The starting design was a 93-residue minibinder directed against a PPOX class F420-dependent oxidoreductase from Actinomycetota, and it could not be placed on that target with any confidence. All structures and binding outcomes here were predicted computationally, and none was measured in an assay.

Target sequence: MTTLSDEQAQLFLGKNFGTVATVRSDGSPHLTVLWLDWDGQNVVLNTAYGRAKPRHLQRDPRVTVTVFPPEDPYRYVSVSGTAELIDEGAAEHIHKLGKKYRGWDEYPLEPGERRVIIKVHAERIDAHGFSR

Starting binder: SDDDDYDVSAAAQFYDGKLTVNVAVRNKKTKELSAHIVILDPTEDPLALLDDLGFDLDPDDDDDDAAAAGDGPVYTFKNRKNGTHFLAVVPRP

Co-folded model of the target and the binder:
């Protein structure tokens, strides 16, 4: 099983931003910056339908997520694998992330906005600056 | 055919005088997607640096997840010469 150490997972549990790569229709990678979570087994992200990431992932589920603490970018983790899009619980999850990152009681959803969870099934982990 | 075998994009974050660049590489033959990180020495103005390196703002990018990423503007750039994409989260001046 490919998984993060406790030290590595802390980068995802903290208030660090992740750089997420998905694959465009022409095969080129698309990079975006996103809030992060860790559920004890998988990296978990949140986005909304109608945006680039769900569109890319529905066609090609390959994904990477890279995180580092901004004060020490030599200590980083990059997770590569495949994304699973999960509708159930997605609104609750973005409220959790909004509280974590911004201190909001509620995430300010737009009318008609459909949140979606991106669960990353890790196939490769590249890490630097950790004991392992 | 090393250039023809890969698609490459990059994203940068600027914090406390450091420029950290994430490079994503897609192998066109195997369909593998990988990510790499490069840490560069401080720069005074990352937008000016990107322009000097031949990157333009990419107005055709339709990704609007920037509001979820943080407070600063998020910019997508494309290299004028080789088409490499670059994403920057940059403090306002």
């Amino acid at each position: 099983m490919t998984t993060l150490s406790d030290e590595q997972a802390q980068l995802f549990l903290g208030k660090n931003f992740g750089t997420v790569a998905t694959v465009r229709s022409d095969g080129s990678p698309h990079l975006t910056v996103l809030w992060l979570d860790w559920d004890g087994q998988n990296v978990v992200l949140n986005t909304a339908y109608g945006r680039a990431k769900p569109r890319h992932l529905q066609r090609d589920p390959r994904v990477t997520v890279t995180v580092f603490p901004p004060e020490d970018p030599y200590r980083y983790v990059s997770v590569s694998g495949t994304a699973e899009l999960i509708d159930e619980g997605a609104a609750e999850h973005i409220h959790k992330l909004g509280k974590k990152y911004r201190g909001w009681d509620e995430y300010p959803l737009e009318p008609g906005e459909r949140r979606v969870i991106i669960k990353v099934h890790a196939e490769r982990i590249d890490a630097h600056g950790f004991s392992r | 055919s090393d250039d023809d075998d890969y698609d490459v994009s990059a994203a940068a974050q600027f914090y406390d005088g450091k420029l950290t660049v994430n490079v994503a590489v897609r192998n066109k033959k195997t369909k593998e997607l990988s990510a790499h990180i490069v840490i560069l020495d401080p720069t005074e103005d990352p937008l000016a640096l990107l322009d000097d390196l031949g990157f333009d703002l990419d107005p055709d990018d339709d990704d609007d997840d920037a509001a979820a990423a943080g407070d600063g503007p998020v910019y997508t750039f494309k290299n004028r010469k080789n088409g490499t994409h670059f994403l920057a989260v940059v403090p306002r001046p």

Each step mutated the template, meaning the best binder up to that point.

## Step 1: L33E

For L33E, the predicted call was worse than the template, which was kept. The mutation put a charge in place of a hydrophobic side chain on the binder's third strand. Neither design had a reliable pose, so contacts could not explain the result.

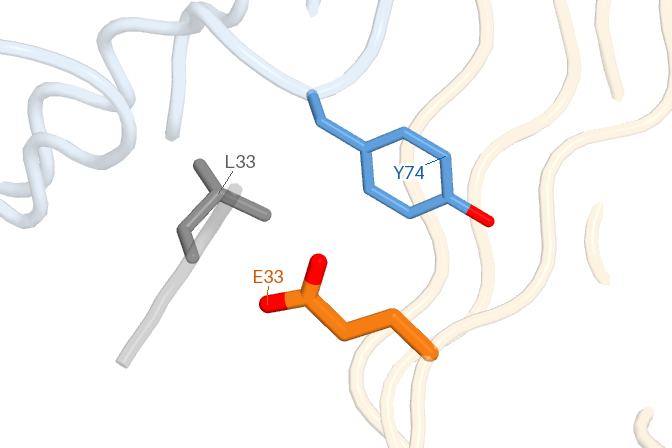
L33E near target Tyr74, with the old binder overlaid on the new pose, the old side chain gray, the new one orange and target residues blue. Only one of the repeated predictions is pictured each time, with dashes for its possible hydrogen bonds; a bond that most other predictions lack is treated as absent in the text.

## Step 2: D71A

Computationally, the binder carrying D71A bound more favorably and became the template. A defined pose emerged, with Ala71 in a binder loop resting against target Phe17. A methyl group probably suited that aromatic ring better than a carboxylate, which is costly to strip of water.

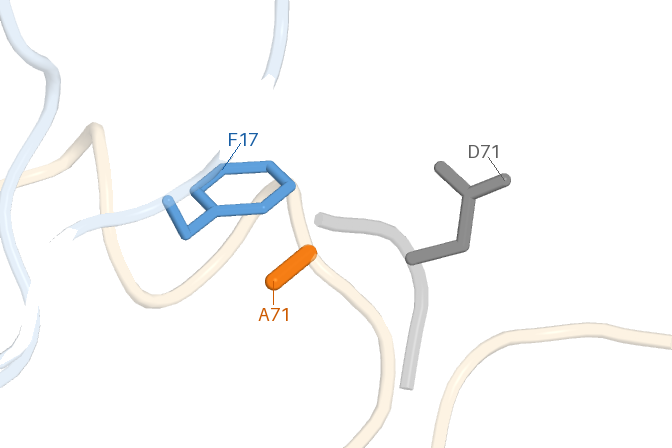
D71A beside target Phe17, with the old binder overlaid on the new pose.

## Step 3: N22T and I37P

In the N22T/I37P variant, predicted recognition improved, and both mutations were carried forward. On the second strand, Thr22 kept asparagine's contacts with target Thr19 and Thr66. On the third, Pro37 touched target Thr66 and Tyr76 but lost isoleucine's contact with Phe68. Binder Ala35 gained a backbone hydrogen bond to target Ser78, suggesting a better-seated strand, though neither mutation could be credited alone.

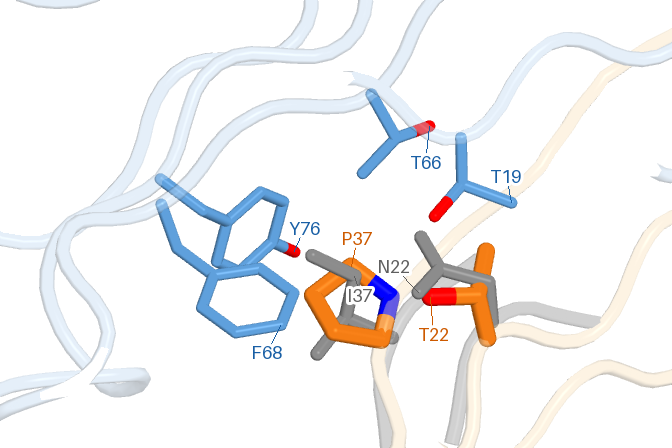
N22T and I37P with target Thr19, Thr66, Phe68 and Tyr76.

## Step 4: A10V and D65Y

Our calculations indicated that A10V with D65Y disfavored complex formation, and the pair was dropped. Position 10, on the first strand, only grazed target Leu31 with either side chain. Binder loop residue Asp65 had formed salt bridges with target Arg51 and Lys53 and a hydrogen bond with Thr47, whereas tyrosine made no lasting contact. Losing an acid beside this basic patch plausibly contributed.

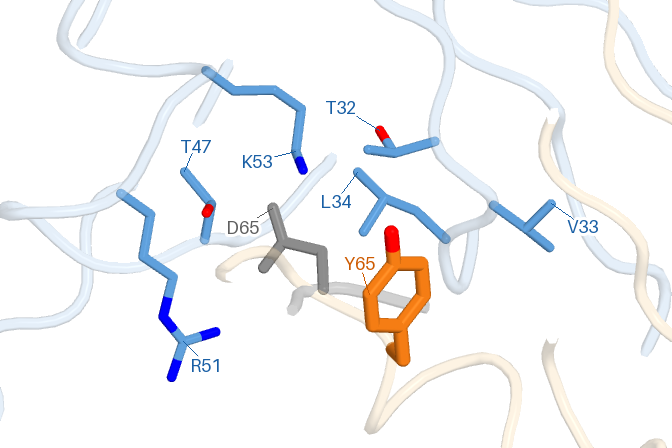
D65Y with target residues including Thr47, Arg51 and Lys53.

## Step 5: A24L, R26A and L33A

For A24L, R26A and L33A together, the predicted call was far worse, and all were discarded. No dependable pose remained. Binder Ala24 had lain against target Pro29 and Leu31, Arg26 against Val23 and Gly27, and Leu33 against a broad patch including Ala21, Val23 and Val63. Crowding at position 24 or lost packing at the other two could have been responsible.

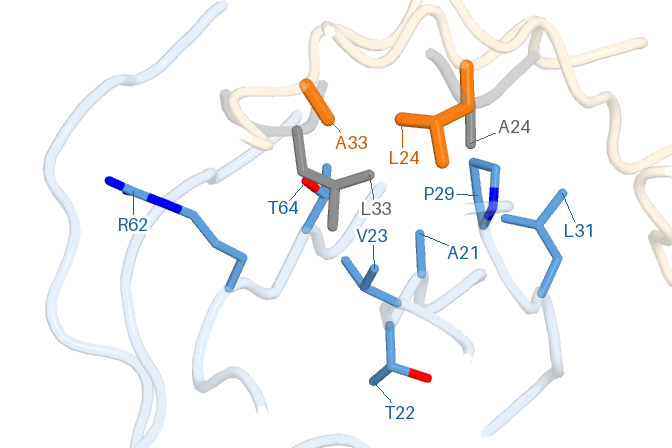
L33A and A24L overlaid on the earlier design's pose, with target residues including Ala21, Val23, Pro29 and Leu31.

## Step 6: R26H, S34T and A69P

Computationally, the binder carrying R26H, S34T and A69P bound more favorably and became the template. His26 gave up arginine's contact with target Val23 but hydrogen-bonded to Arg62 and the Gly27 backbone. Thr34 reached target Arg124, where serine had only brushed Thr64 and Ser80. Pro69 kept alanine's packing and backbone hydrogen bond with target Trp35 and added Trp104. Proline rings pack well on aromatics, but the individual contributions were not resolved.

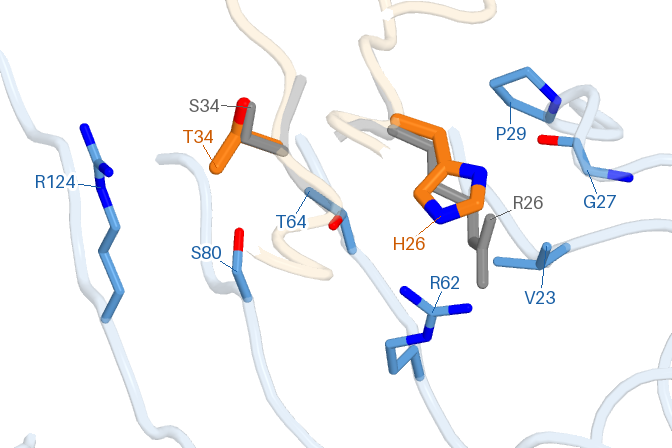
R26H and S34T with target residues including Gly27, Arg62 and Arg124.

## Step 7: A35Q and P37I

In the A35Q/P37I variant, predicted recognition was poorer, so the template stood. Gln35 hydrogen-bonded to target Thr19, Thr64 and Thr66, and Ile37 added Thr66 to proline's contacts with Phe68 and Tyr76. However, the backbone bonds from binder positions 35 and 33 to target Ser78 and Thr64 disappeared, as did binder Glu32's salt bridge with target Arg124. The new contacts apparently came at the expense of strand pairing.

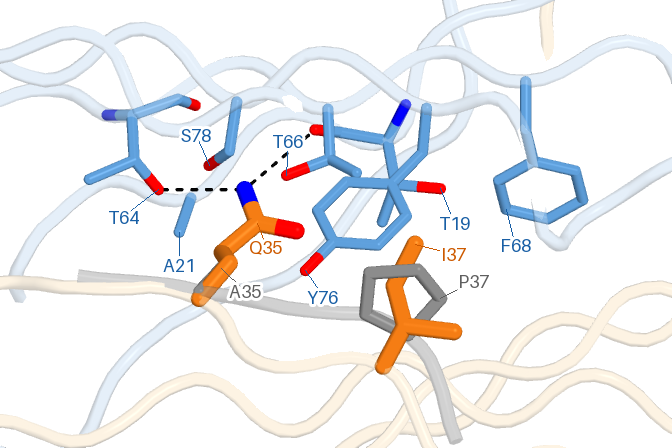
A35Q and P37I with target residues including Thr64, Thr66, Tyr76 and Ser78.

## Step 8: H26R and A68V

Our calculations indicated that H26R with A68V was roughly neutral, and neither was adopted. Arg26 kept the hydrogen bond to target Gly27 and exchanged Arg62 for Val23. In the binder loop, Val68 still packed against target Phe17, Leu34 and Trp35 but lost alanine's backbone bond to Val33. Both changes may have been tolerated, or their effects may have cancelled.

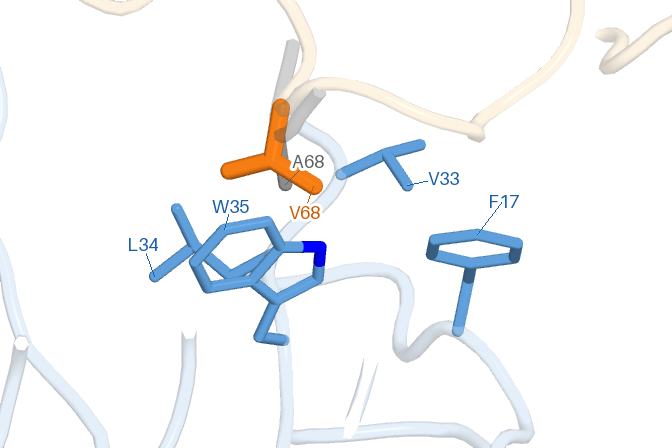
A68V with target Phe17, Val33, Leu34 and Trp35.

## Step 9: A10L

For A10L, the predicted call was worse, and alanine was retained. Leucine, like alanine, only skimmed target Leu31, while binder Asp65 lost a hydrogen bond to the target's Ala52 backbone. The added bulk bought no packing, and the local contacts did not explain the decline.

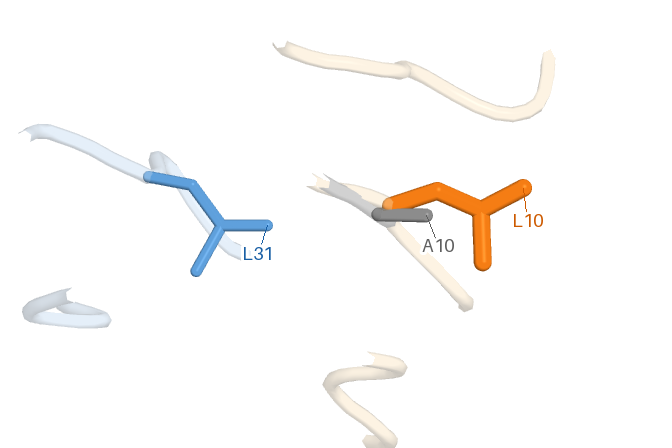
A10L beside target Leu31.

## Step 10: T34N and A67T

Computationally, the binder carrying T34N and A67T bound comparably to the template and did not replace it. Asn34 hydrogen-bonded to target Arg124 where threonine had packed, and Thr67 firmed up alanine's slight contact with target Val33. Loss of the salt bridge between binder Glu32 and target Arg124 may have offset these gains.

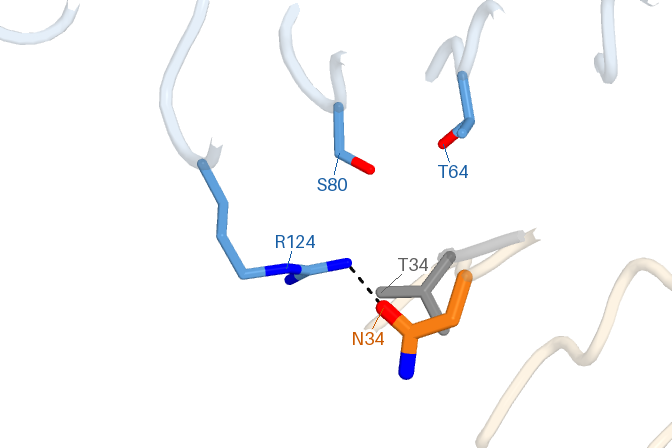
T34N with target Thr64, Ser80 and Arg124.

## Step 11: A10V, A11K and K18Q

In the A10V/A11K/K18Q variant, predicted recognition was far poorer, and the set was rejected. Val10 again hardly reached target Leu31. Lys11 extended alanine's Leu31 contact to target Thr32 and Val33 and hydrogen-bonded to the Leu31 backbone. Gln18 lost lysine's packing on target Pro73, and binder Gln13, Thr20 and Thr22 also lost contacts. Larger first-strand side chains may have displaced the binder's sheet.

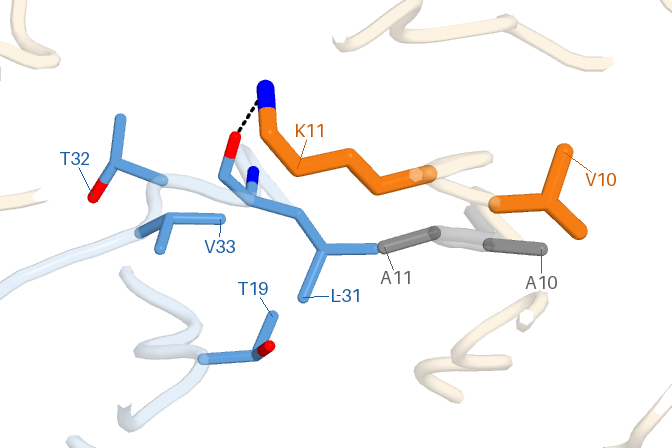
A11K and A10V with target Thr19, Leu31, Thr32 and Val33.

## Step 12: S9H and K31Q

Our calculations indicated that S9H with K31Q strongly disfavored complex formation, and both were dropped. The pose became uncertain. Binder Ser9 had fitted against target Pro29 and Leu31, hydrogen-bonding to the Pro29 backbone, while Lys31 had made a backbone bond to target Arg62. Glutamine could in principle keep that bond, making the bulkier histidine the likelier, though unproven, cause.

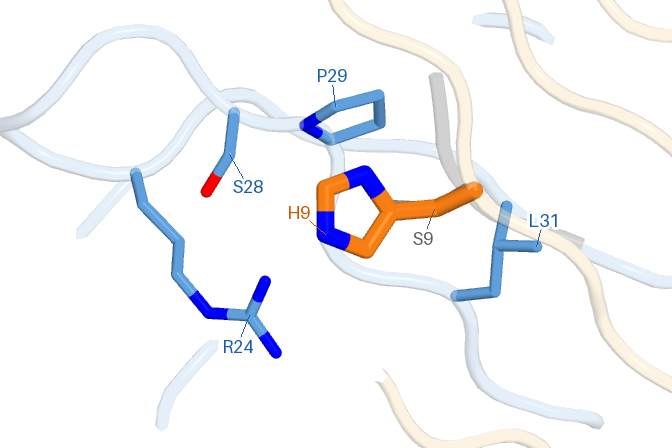
S9H with target Arg24, Ser28, Pro29 and Leu31.

## Step 13: D65T and H85E

For D65T with H85E, the predicted call was far worse, and the template stood. Binder Glu85 turned histidine's packing on target Arg24 into a salt bridge and hydrogen-bonded to His30. Thr65, however, replaced aspartate's network with target His30, Ala52 and Lys53 by a hydrogen bond to the Val33 backbone. Binder Ala68 and Pro69 also lost their backbone bonds to the target, suggesting that the loop had slipped.

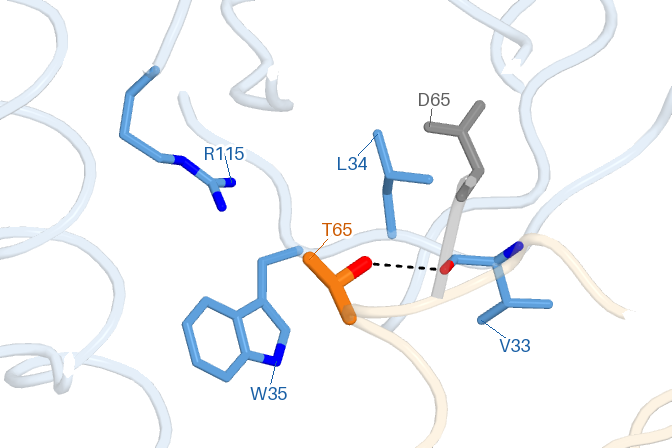
D65T with target Val33, Leu34, Trp35 and Arg115, with the old binder overlaid on the new pose.

## Step 14: D7E and A71G

Computationally, the binder carrying D7E and A71G bound less favorably and was set aside. Glu7 touched target Gly27 and Ser28 just as aspartate had, but Gly71 lost alanine's contact with target Phe17. This was consistent with a useful role for the methyl group introduced in step 2.

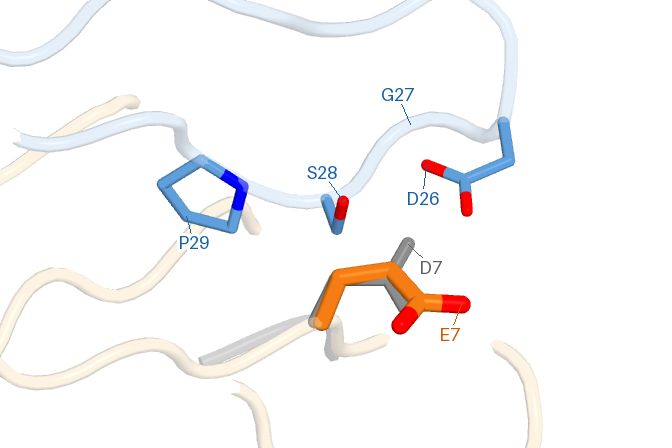
D7E with target Asp26, Gly27, Ser28 and Pro29.

## Step 15: H26Q and D65M

In the H26Q/D65M variant, predicted recognition was far poorer, and neither mutation was kept. Gln26 preserved histidine's hydrogen bonds to target Gly27 and Arg62. Met65 merely grazed target Thr32, forfeiting the Lys53 salt bridge and aspartate's hydrogen bonds. Aromatic, polar and aliphatic replacements had now each accompanied a decline, implicating the lost charge, although none was tested alone.

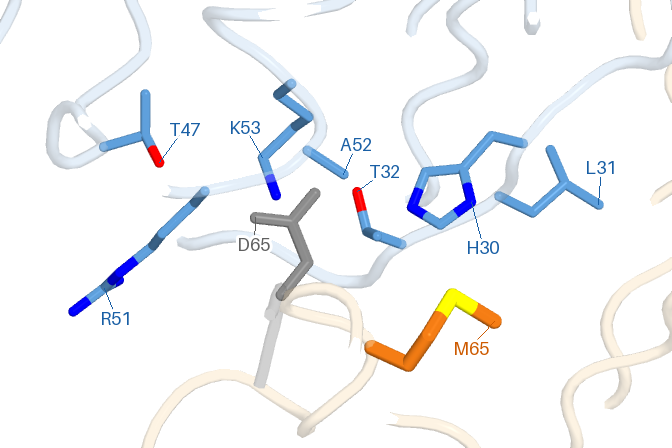
D65M with target residues including His30, Thr32, Ala52 and Lys53.

## Step 16: D64I

Our calculations indicated that D64I strongly disfavored complex formation, and aspartate was retained. Binder Asp64 had lain against target Arg51, whereas isoleucine found no stable partner, and neighboring Asp65 lost contacts with target Thr32 and Ala52. This single mutation suggested that the loop's acidity or shape mattered beyond position 65.

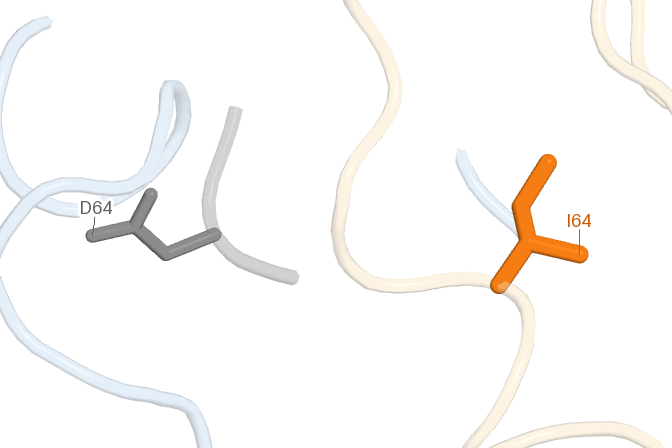
D64I with the old binder overlaid on the new pose and no target residue near enough to be drawn.

## Step 17: I39V and D61Y

For I39V with D61Y, the predicted call was better, and the variant became the template. In the binder's loops, Val39 kept isoleucine's contacts with target Pro73 and Tyr74, and position 61 had no persistent target contact before or after. Binder Asp58 gained a salt bridge with target Arg24 while other contacts came and went, so the benefit was probably indirect.

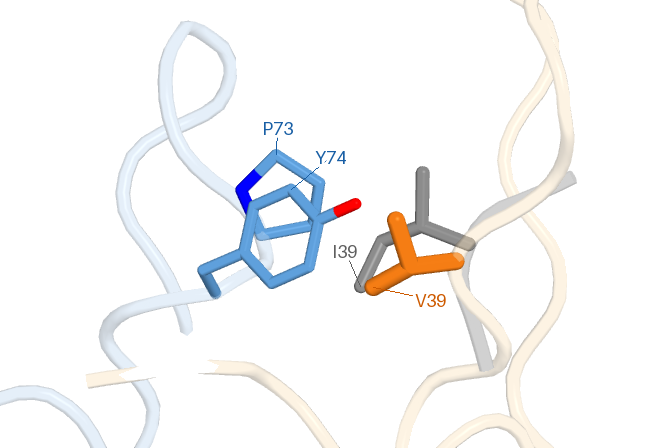
I39V with target Pro73 and Tyr74.

## Step 18: V25W and P91F

Computationally, the binder carrying V25W and P91F bound comparably to the template, which was kept. Trp25 lost valine's marginal contact with target Pro29, while Phe91 reached target Phe17, which proline had not. Loss of the salt bridge between binder Asp58 and target Arg24 may have cancelled the aromatic gain.

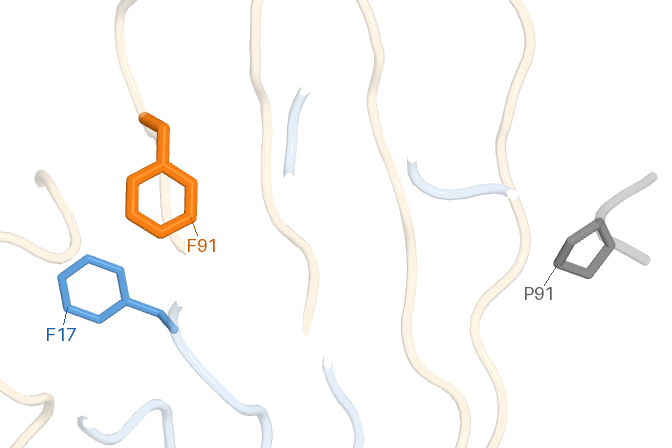
P91F beside target Phe17, with the old binder overlaid on the new pose.

## What the predictions favored

The best design came from step 17 and carried N22T, R26H, S34T, I37P, I39V, D61Y, A69P and D71A. It was predicted to bind far better than the start, through a confidently modelled interface.

Final binder: SDDDDYDVSAAAQFYDGKLTVTVAVHNKKTKELTAHPVVLDPTEDPLALLDDLGFDLDPDYDDDDAAAPGAGPVYTFKNRKNGTHFLAVVPRP

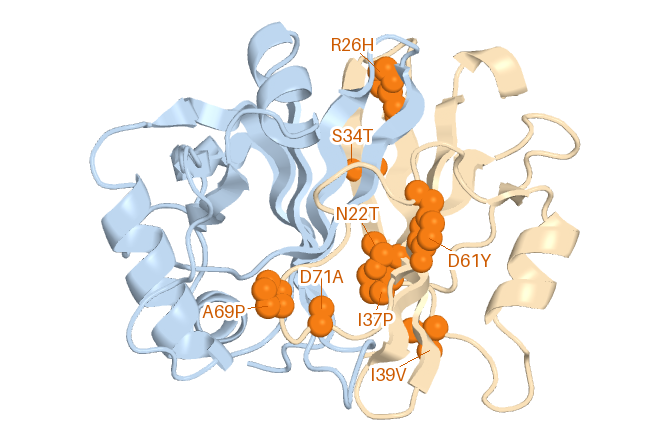
The final complex, with the target pale blue, the binder pale orange and side chains that differ from the start as orange spheres.

The predictions favored a binder strand anchored by backbone hydrogen bonds from Lys31, Leu33 and Ala35 to target Arg62, Thr64, Ser78 and Ser80. That strand appeared best served by a hydrophobic side chain at 33 and compact ones at 35 and 37. Small residues at binder positions 9, 10, 11 and 24 suited the surface around target Pro29 and Leu31, and position 26 accepted a hydrogen-bond donor facing target Gly27.

In the binder's loop, the models favored aspartates at 64 and 65 near target Arg51 and Lys53. They also favored compact nonpolar residues at 68, 69 and 71 against target Leu34, Trp35, Trp104 and Phe17. The changes to avoid, mostly inferred from combined mutations, were removing those acids, enlarging the small residues of the first strand, and gaining side-chain contacts at the cost of backbone pairing.